# Tuning a minibinder against an archaeal 5'-deoxynucleotidase

The target is a 5'-deoxynucleotidase from Candidatus Bathyarchaeota archaeon.

Target sequence: MRDRVAYIFSHLSTCVNPDNLLDFLALAGRLKAIPRTGWVESGVVDPESVADHSFRTALLAMVLSDSMGLDSCKVMRMALLHDLAEVETGDVTPKQKKENHREIENQAMKTILGGFDDSMRELYWDTWMEYQRKETPEAILVHDADKIEMVLQAYEYQSISQNSKLDRFWHAMVSPMNRKIVDKIKKRRDAL

Starting minibinder, 63 residues: NEEIRARIAALEVILIYIMIAYNAGDDDGPGDPDDPNDPDKKFLKALYDALWPQLEALKALLQ

Structure prediction before any mutation:
Amino acid sequence: MRDRVAYIFSHLSTCVNPDNLLDFLALAGRLKAIPRTGWVESGVVDPESVADHSFRTALLAMVLSDSMGLDSCKVMRMALLHDLAEVETGDVTPKQKKENHREIENQAMKTILGGFDDSMRELYWDTWMEYQRKETPEAILVHDADKIEMVLQAYEYQSISQNSKLDRFWHAMVSPMNRKIVDKIKKRRDAL
Amino acid sequence: NEEIRARIAALEVILIYIMIAYNAGDDDGPGDPDDPNDPDKKFLKALYDALWPQLEALKALLQ
């Protein structure tokens, strides 16, 4: 039994280079130090980081994809990758974005993924491109989870203190599949 | 029931396209929502909100 398990693992793909993996994780870890710009601009004291947002977005996307019978492995991968370019670009608001921002994000992602072998680099790059195209149910779900996480966070900040600068976050639009979740958050807000 | 499911699917596709158009106005990355006072966004939101109750009513017929 143990010899067969060792044989099977010896025929699996090449393992990731540890130095490249650690460089990737250190770069991704910088998200912990990047505050969400929308909260900063709204005067939120001690705002969440991009890493905090990415974690809860991935958690939400996982639950929704499992409940809907979608490809949860792809969905979780996509959600974890979706804000990684912000280590290079920062968390840029719609008003701050320049015309070439998409190209800058794509170049940042190419750099971030550069330490992986070709098969893993292609897998992560294709996942990133699928997210941006918004053409698959998985990509739409992750975009929904991103906006739902933001709306939930705005609710939580408003539950702590009155802040009219948070009103703009309540105009988020998600797909019809997940609108009821946003409506429920709005109902909780109104009960404050 | 086949007719109702087809109408639900068509309406869901329409609402998804409205949502994509609403969110594409500023070529958004992740972060803050777009400006809700943009006239095109106001139109798209009004259309979405008008169609949403029709989708819910169709789904209620399948119980």
């Amino acid at each position: 039994m143990r010899d067969r398990v060792a044989y099977i693992f010896s025929h699996l793909s090449t393992c990731v280079n540890p130095d490249n993996l650690l460089d990737f994780l250190a770069l991704a870890g910088r998200l912990k130090a990047i505050p969400r710009t929308g909260w900063v601009e709204s005067g939120v004291v001690d705002p969440e980081s991009v890493a905090d947002h990415s974690f809860r977005t991935a958690l939400l996307a996982m639950v929704l994809s499992d409940s809907m019978g979608l490809d949860s492995c792809k969905v979780m991968r996509m959600a974890l990758l979706h804000d990684l370019a912000e280590v290079e670009t920062g968390d840029v608001t719609p008003k701050q974005k320049k015309e070439n921002h998409r190209e800058i994000e794509n170049q940042a992602m190419k750099t971030i993924l550069g330490g992986f072998d070709d098969s893993m680099r292609e897998l992560y790059w294709d996942t990133w491109m699928e997210y941006q195209r918004k053409e698959t149910p998985e990509a739409i779900l992750v975009h929904d989870a991103d906006k739902i996480e933001m709306v939930l966070q705005a609710y939580e900040y408003q539950s702590i203190s009155q802040n009219s600068k948070l009103d703009r976050f309540w105009h988020a639009m998600v797909s019809p599949m997940n609108r009821k979740i946003v409506d429920k958050i709005k109902k909780r807000r109104d009960a404050l | 029931n086949e007719e109702i499911r087809a109408r639900i699917a068509a309406l869901e596709v329409i609402l998804i396209y409205i949502m994509i158009a609403y969110n594409a106005g500023d070529d958004d990355g992740p972060g803050d929502p777009d400006d809700p006072n943009d006239p095109d966004k106001k139109f798209l939101k009004a259309l979405y909100d008008a169609l949403w109750p029709q989708l819910e009513a169709l789904k209620a017929l399948l119980q």

The site includes an exposed, largely nonpolar target loop, Ala172 to Met177, followed by the basic Arg179 and Lys180. The binder's two helices lie against this stretch, while their acidic connecting loop reaches toward target Pro94, Met150 and Arg168. All structures and effects on binding here are computed predictions, not measurements.

## 1. E12K+D49E+E56D

Predicted affinity is essentially unchanged, so the starting design remains the current lead. In helix 1, binder Lys12 rests on target Pro176 as glutamate did. In helix 2, Glu49 preserves the salt bridge to target Arg179, while the shorter Asp56 loses the one to target Lys180, which may therefore be dispensable.

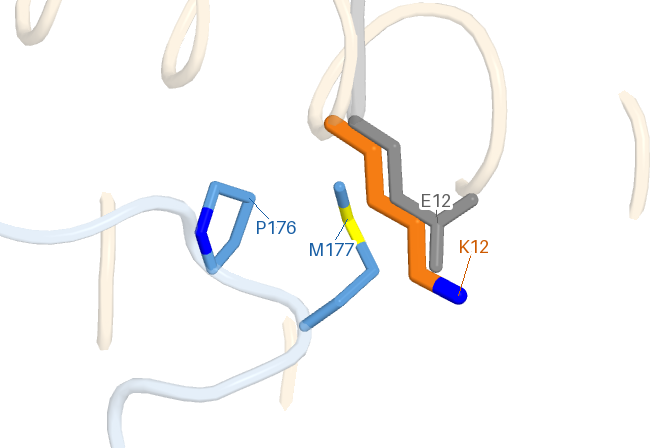
E12K beside target Pro176 and Met177, with the old side chain gray, the new one orange and target residues blue. Dashes in these pictures mark polar contacts in a single prediction; the text goes by what most predictions agree on, which may be fewer bonds.

## 2. D32Q+Y48W+W52E

This mutant is expected to be a much weaker binder. Gln32 in the binder loop gives up the salt bridge to target Arg168. In helix 2, Trp48 loses tyrosine's hydrogen bond to the target Val174 backbone, and Glu52 cannot replace tryptophan's broad contact with target Pro176, Arg179 and Lys180. Any of these losses could contribute.

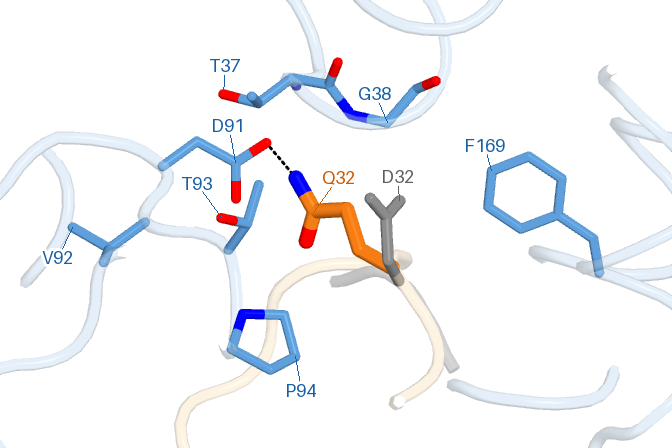
D32Q with target Thr93, Pro94 and Phe169.

## 3. I16D+D32I+K45V

Predicted affinity falls, and the pose shifts. Binder Asp16 and Val45 only graze target Pro176 and Met173, respectively, where their predecessors packed. Binder Ile32 trades its salt bridge for packing against target Met150, Arg168 and Phe169, which apparently does not offset the losses.

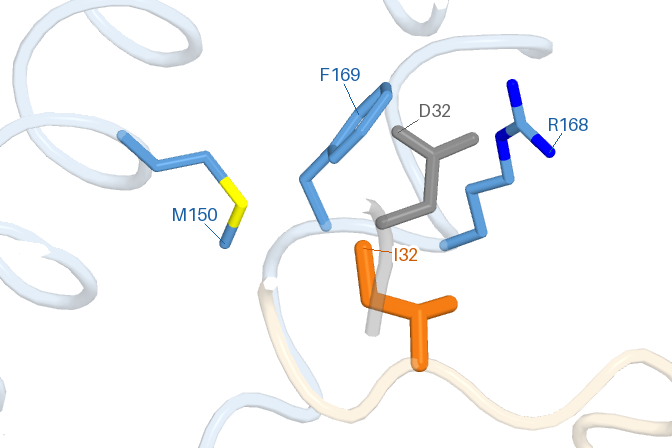
D32I near target Met150, Arg168 and Phe169, with the old binder laid onto the new pose.

## 4. D27I

With this single swap, predicted binding is much weaker. Asp27 in the binder loop only brushes target Lys97, yet the isoleucine version cannot be placed reliably on the target. The contacts do not explain this; perhaps the loop needs a polar residue here to hold its shape.

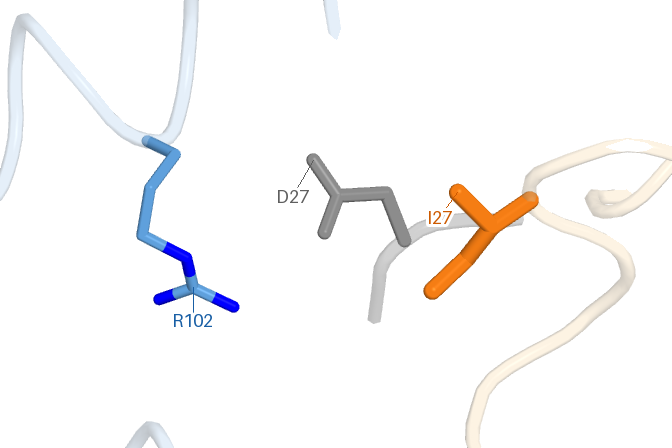
D27I near target Arg102, with the mutant laid onto the earlier pose.

## 5. D27I+P36K+W52Y

Predicted affinity is much lower. In the current lead, binder Pro36 leans on target His171 and binder Trp52 covers target Pro176, but the mutant has no dependable pose to compare. D27I alone does similar damage, so little can be learned about its companions.

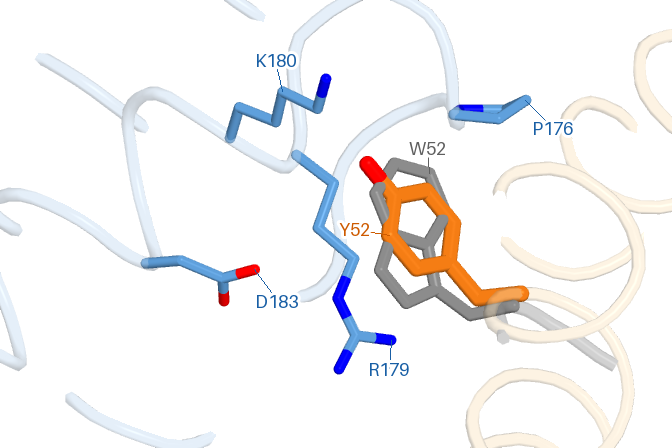
W52Y near target Pro176, Arg179 and Lys180, with the mutant laid onto the earlier pose.

## 6. L15F+N23Q+D32Y

Together these swaps are expected to hurt. Binder Phe15 still meets target Pro176, and binder Tyr32 replaces the salt bridge with a hydrogen bond to target Glu41. However, the longer Gln23 loses its hydrogen bond to the target Met173 backbone, and neighbouring Tyr22 loses its own to target His171. Helix 1 may be less well anchored.

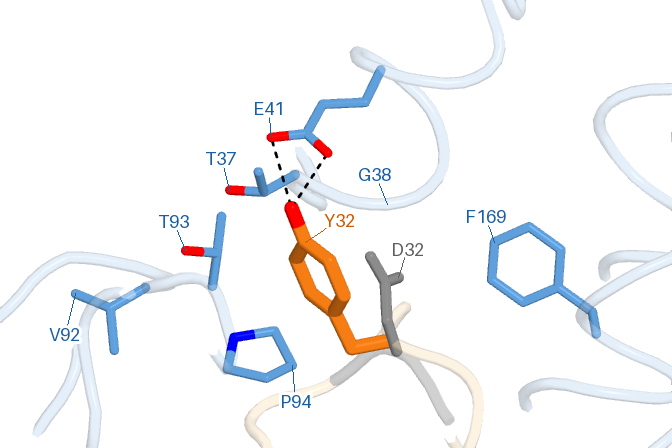
D32Y among target Gly38, Glu41, Thr93 and Pro94.

## 7. M19F+I20F+D32Y

Predicted affinity falls sharply. Both new phenylalanines reach target Ile140, and binder Tyr32 again bonds to target Glu41, but binder Glu12, Leu15 and Ile16 all leave target Pro176. The added bulk plausibly levers helix 1 off that proline.

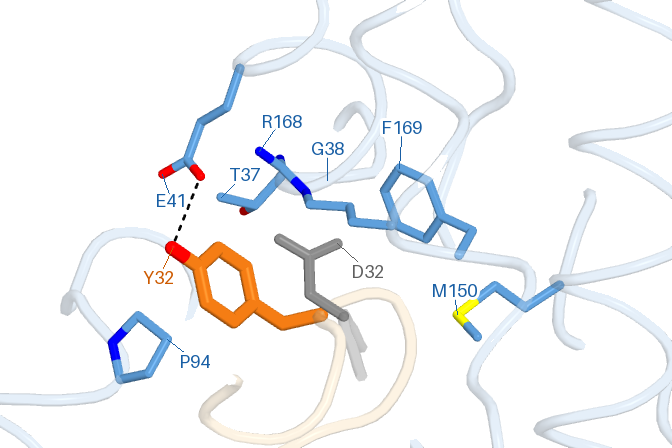
D32Y with target Gly38, Glu41, Pro94 and Arg168.

## 8. P33K+L44F+D49F

A much weaker binder is expected, and no trustworthy pose emerges. The swaps put a charge where binder Pro33 meets the nonpolar target Met150 and Phe169, enlarge the peripheral binder Leu44, and remove the acid paired with target Arg179. Their effects cannot be separated.

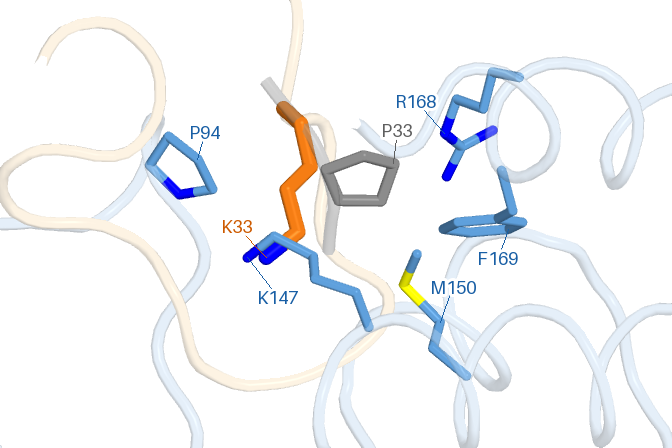
P33K near target Met150, Arg168 and Phe169.

## 9. M19T+D35P+P36R

Predicted affinity rises, and this mutant becomes the current lead. Binder Thr19 keeps methionine's contacts with target Met173, Val174 and Ser175 and adds a hydrogen bond to the Val174 backbone, a natural partner for a hydroxyl. Binder Arg36 extends beyond target His171 to Asp167 and Arg168, while binder Pro35 makes little contact but may stiffen the loop.

The pose shifts, settling binder Pro30 against target Gly38, Trp39 and Met150, although binder Asp32 loses its salt bridge to target Arg168. No single swap can take the credit here.

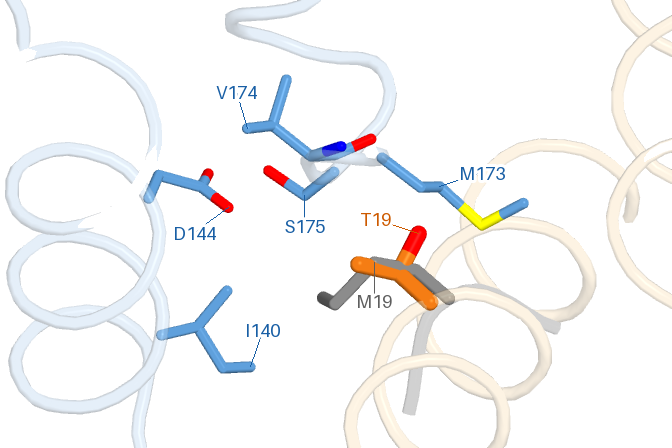
M19T beside target Met173, Val174 and Ser175.

## 10. E12S+I16Y+G29Y

Against the new lead, predicted binding is weaker. Binder Ser12 scarcely reaches target Pro176, and binder Tyr16 leaves it for target Lys134, Ile140 and Ser175. In the loop, Tyr29 gains target Pro94 while Pro30 loses target Trp39. Uncovering Pro176 and replacing a flexible glycine are both plausible costs.

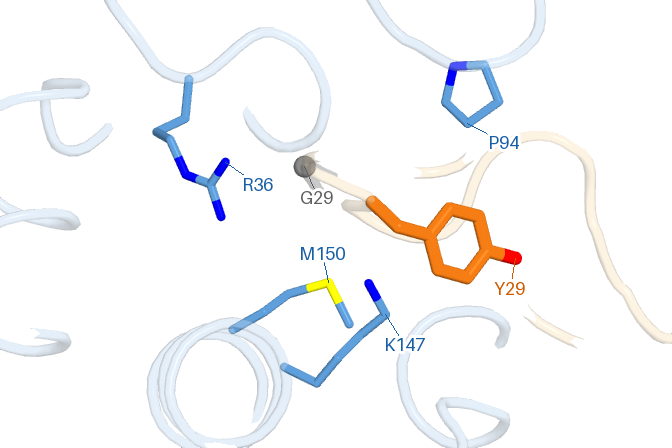
G29Y among target Arg36, Pro94, Lys147 and Met150.

## 11. D28N

This swap is expected to help, and it is carried forward into the current lead. Binder Asp28 made a backbone hydrogen bond to target Arg36 but sat near the negative target Asp146. Neutral Asn28 only skims the surface, while binder Asn23 and Asp27 gain backbone hydrogen bonds to target Lys134 and Lys147, respectively. Reduced repulsion is at most a partial explanation, since binder Asp27 now approaches Asp146 instead.

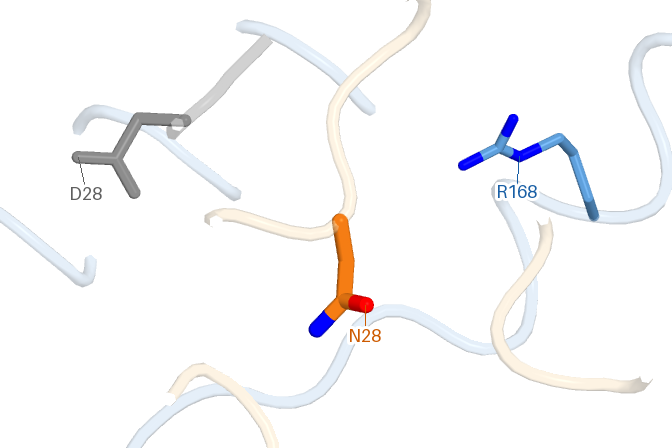
D28N near target Arg168, with the old binder laid onto the new pose.

## 12. N23S+G31I+K45R

Predicted affinity is lower. Binder Arg45 adds hydrogen bonds to the backbone of target His171 and Ala172, but the short binder Ser23 loses asparagine's bonds to target Lys134 and Met173. Ile31 in the binder loop finds no lasting partner. As in mutant 6, losing Asn23 is a reasonable suspect.

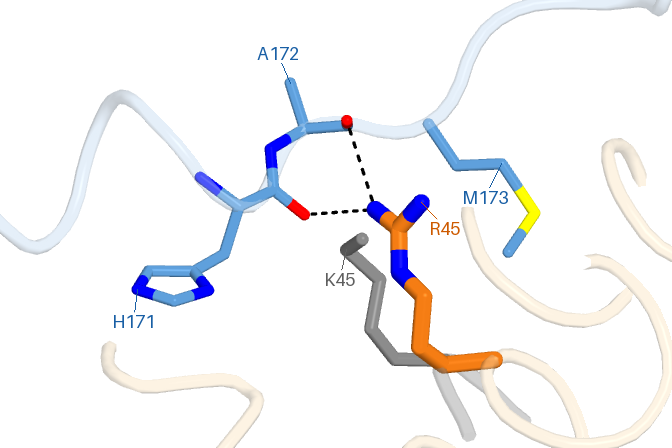
K45R beside target His171, Ala172 and Met173.

## 13. I18W+D34Q+K45S

These swaps are expected to hurt badly, leaving the binder's placement uncertain. In the current lead, Ile18 and Lys45 both touch target Met173, and Asp34 lies against target Arg168. Enlarging one neighbour of Met173 while shrinking another may spoil the fit around it.

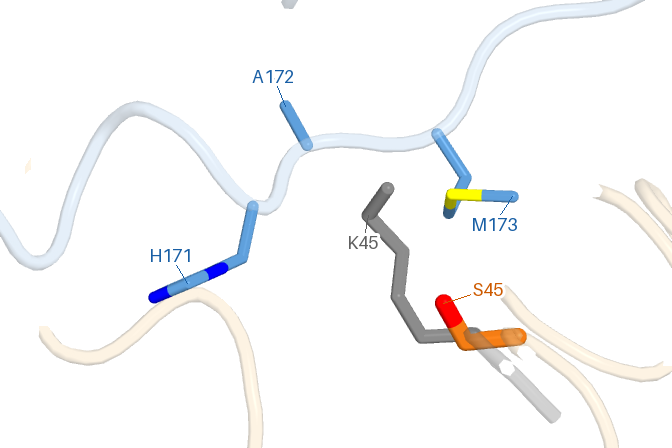
K45S with target His171, Ala172 and Met173.

## 14. R36E

Reversing this charge lowers predicted affinity. Binder Arg36 lies against target Arg168 and His171, whereas glutamate keeps only His171, and binder Gly29 loses its backbone hydrogen bond to Arg168. Shorter reach, or another acid in an already acidic loop, could be responsible.

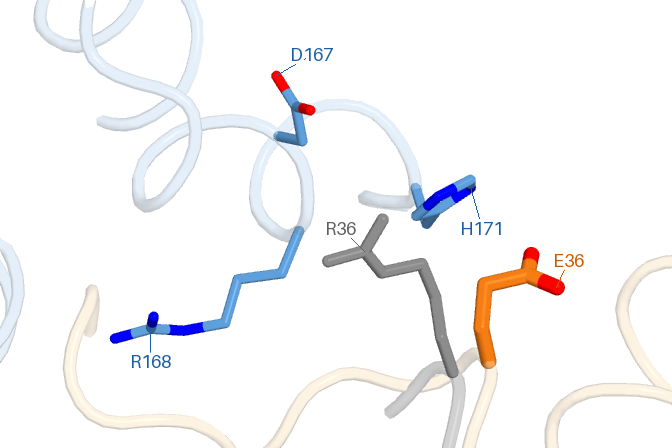
R36E near target Asp167, Arg168 and His171.

## 15. R36G

Predicted binding is weaker here too. Binder Gly36 holds no stable target contact, the pose shifts, and the backbone hydrogen bonds gained in mutant 11 disappear. Since a neutral replacement also does worse, arginine's own packing probably matters.

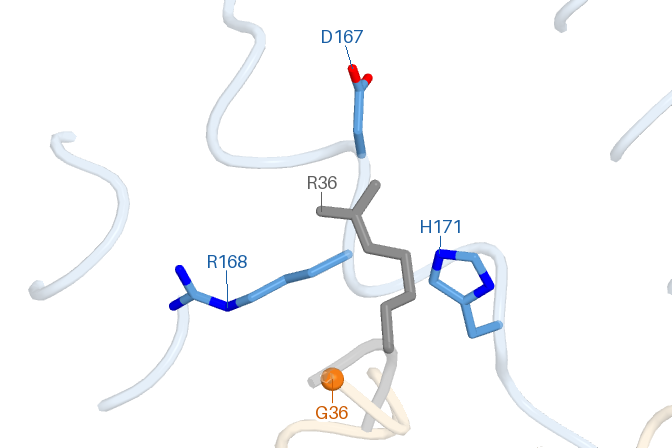
R36G near target Asp167, Arg168 and His171.

## 16. W52Y

Predicted affinity holds about level, and the current lead keeps tryptophan. Binder Tyr52 still covers target Pro176 and Arg179, though not Lys180, and binder Leu55 moves onto Pro176. A smaller aromatic ring seems sufficient, consistent with D27I being the main problem in mutant 5.

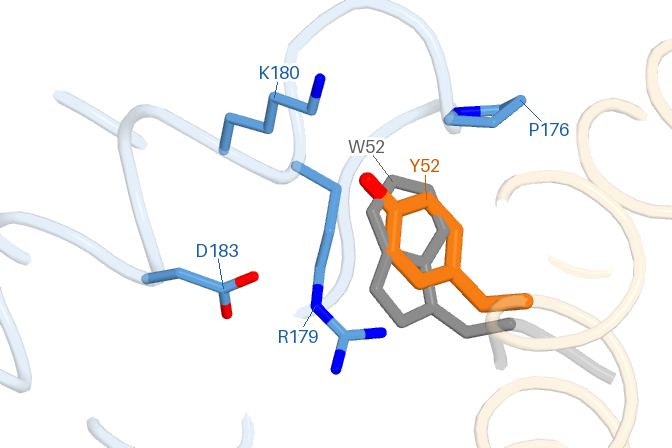
W52Y beside target Pro176, Arg179, Lys180 and Asp183.

## 17. P30E

This mutant is expected to be a weaker binder. Binder Pro30 nestles among target Arg36, Gly38, Trp39, Met150 and Phe169; glutamate keeps none of these contacts, and the pose shifts. A compact nonpolar ring appears to suit this patch better than a charge, and new salt bridges elsewhere in the loop do not compensate.

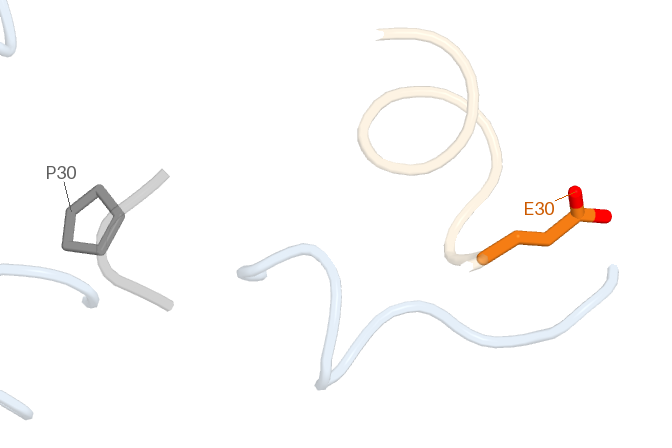
P30E with the old binder laid onto the new pose and no target residue close enough to draw.

## What this target wants

The best design overall is mutant 11, carrying M19T+D28N+D35P+P36R. Its predicted affinity is much higher than the starting design's, and its interface is confidently modelled.

Final sequence: NEEIRARIAALEVILIYITIAYNAGDDNGPGDPDPRNDPDKKFLKALYDALWPQLEALKALLQ

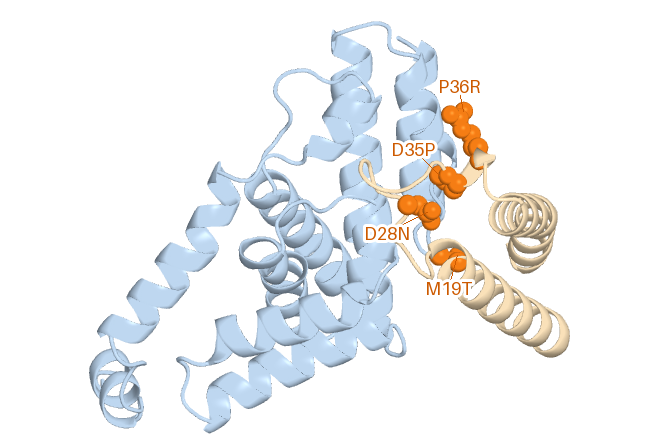
The final complex, with the target pale blue, the binder pale orange and side chains that differ from the start as orange spheres.

The predictions favor helices that enclose target Met173 and Pro176 with nonpolar surface, supplied by binder Leu15, Ile16, Ile18, the long chain of Lys45 and an aromatic at position 52. They also favor side chains that hydrogen-bond to the exposed target backbone, as binder Thr19, Tyr22, Asn23 and Tyr48 do. An acid at binder position 49 pairs with target Arg179. Most of these preferences are inferred from contacts and combined swaps.

Single swaps give firmer evidence in the binder loop, where the predictions favor neutral Asn28, compact Pro30 against target Trp39 and Met150, and long Arg36 against target Arg168 and His171. They argue against isoleucine at binder position 27, glutamate at 30, and glutamate or glycine at 36. More tentatively, they discourage crowding helix 1 with additional aromatic rings or trading its hydrogen bonds to the target backbone for contacts elsewhere.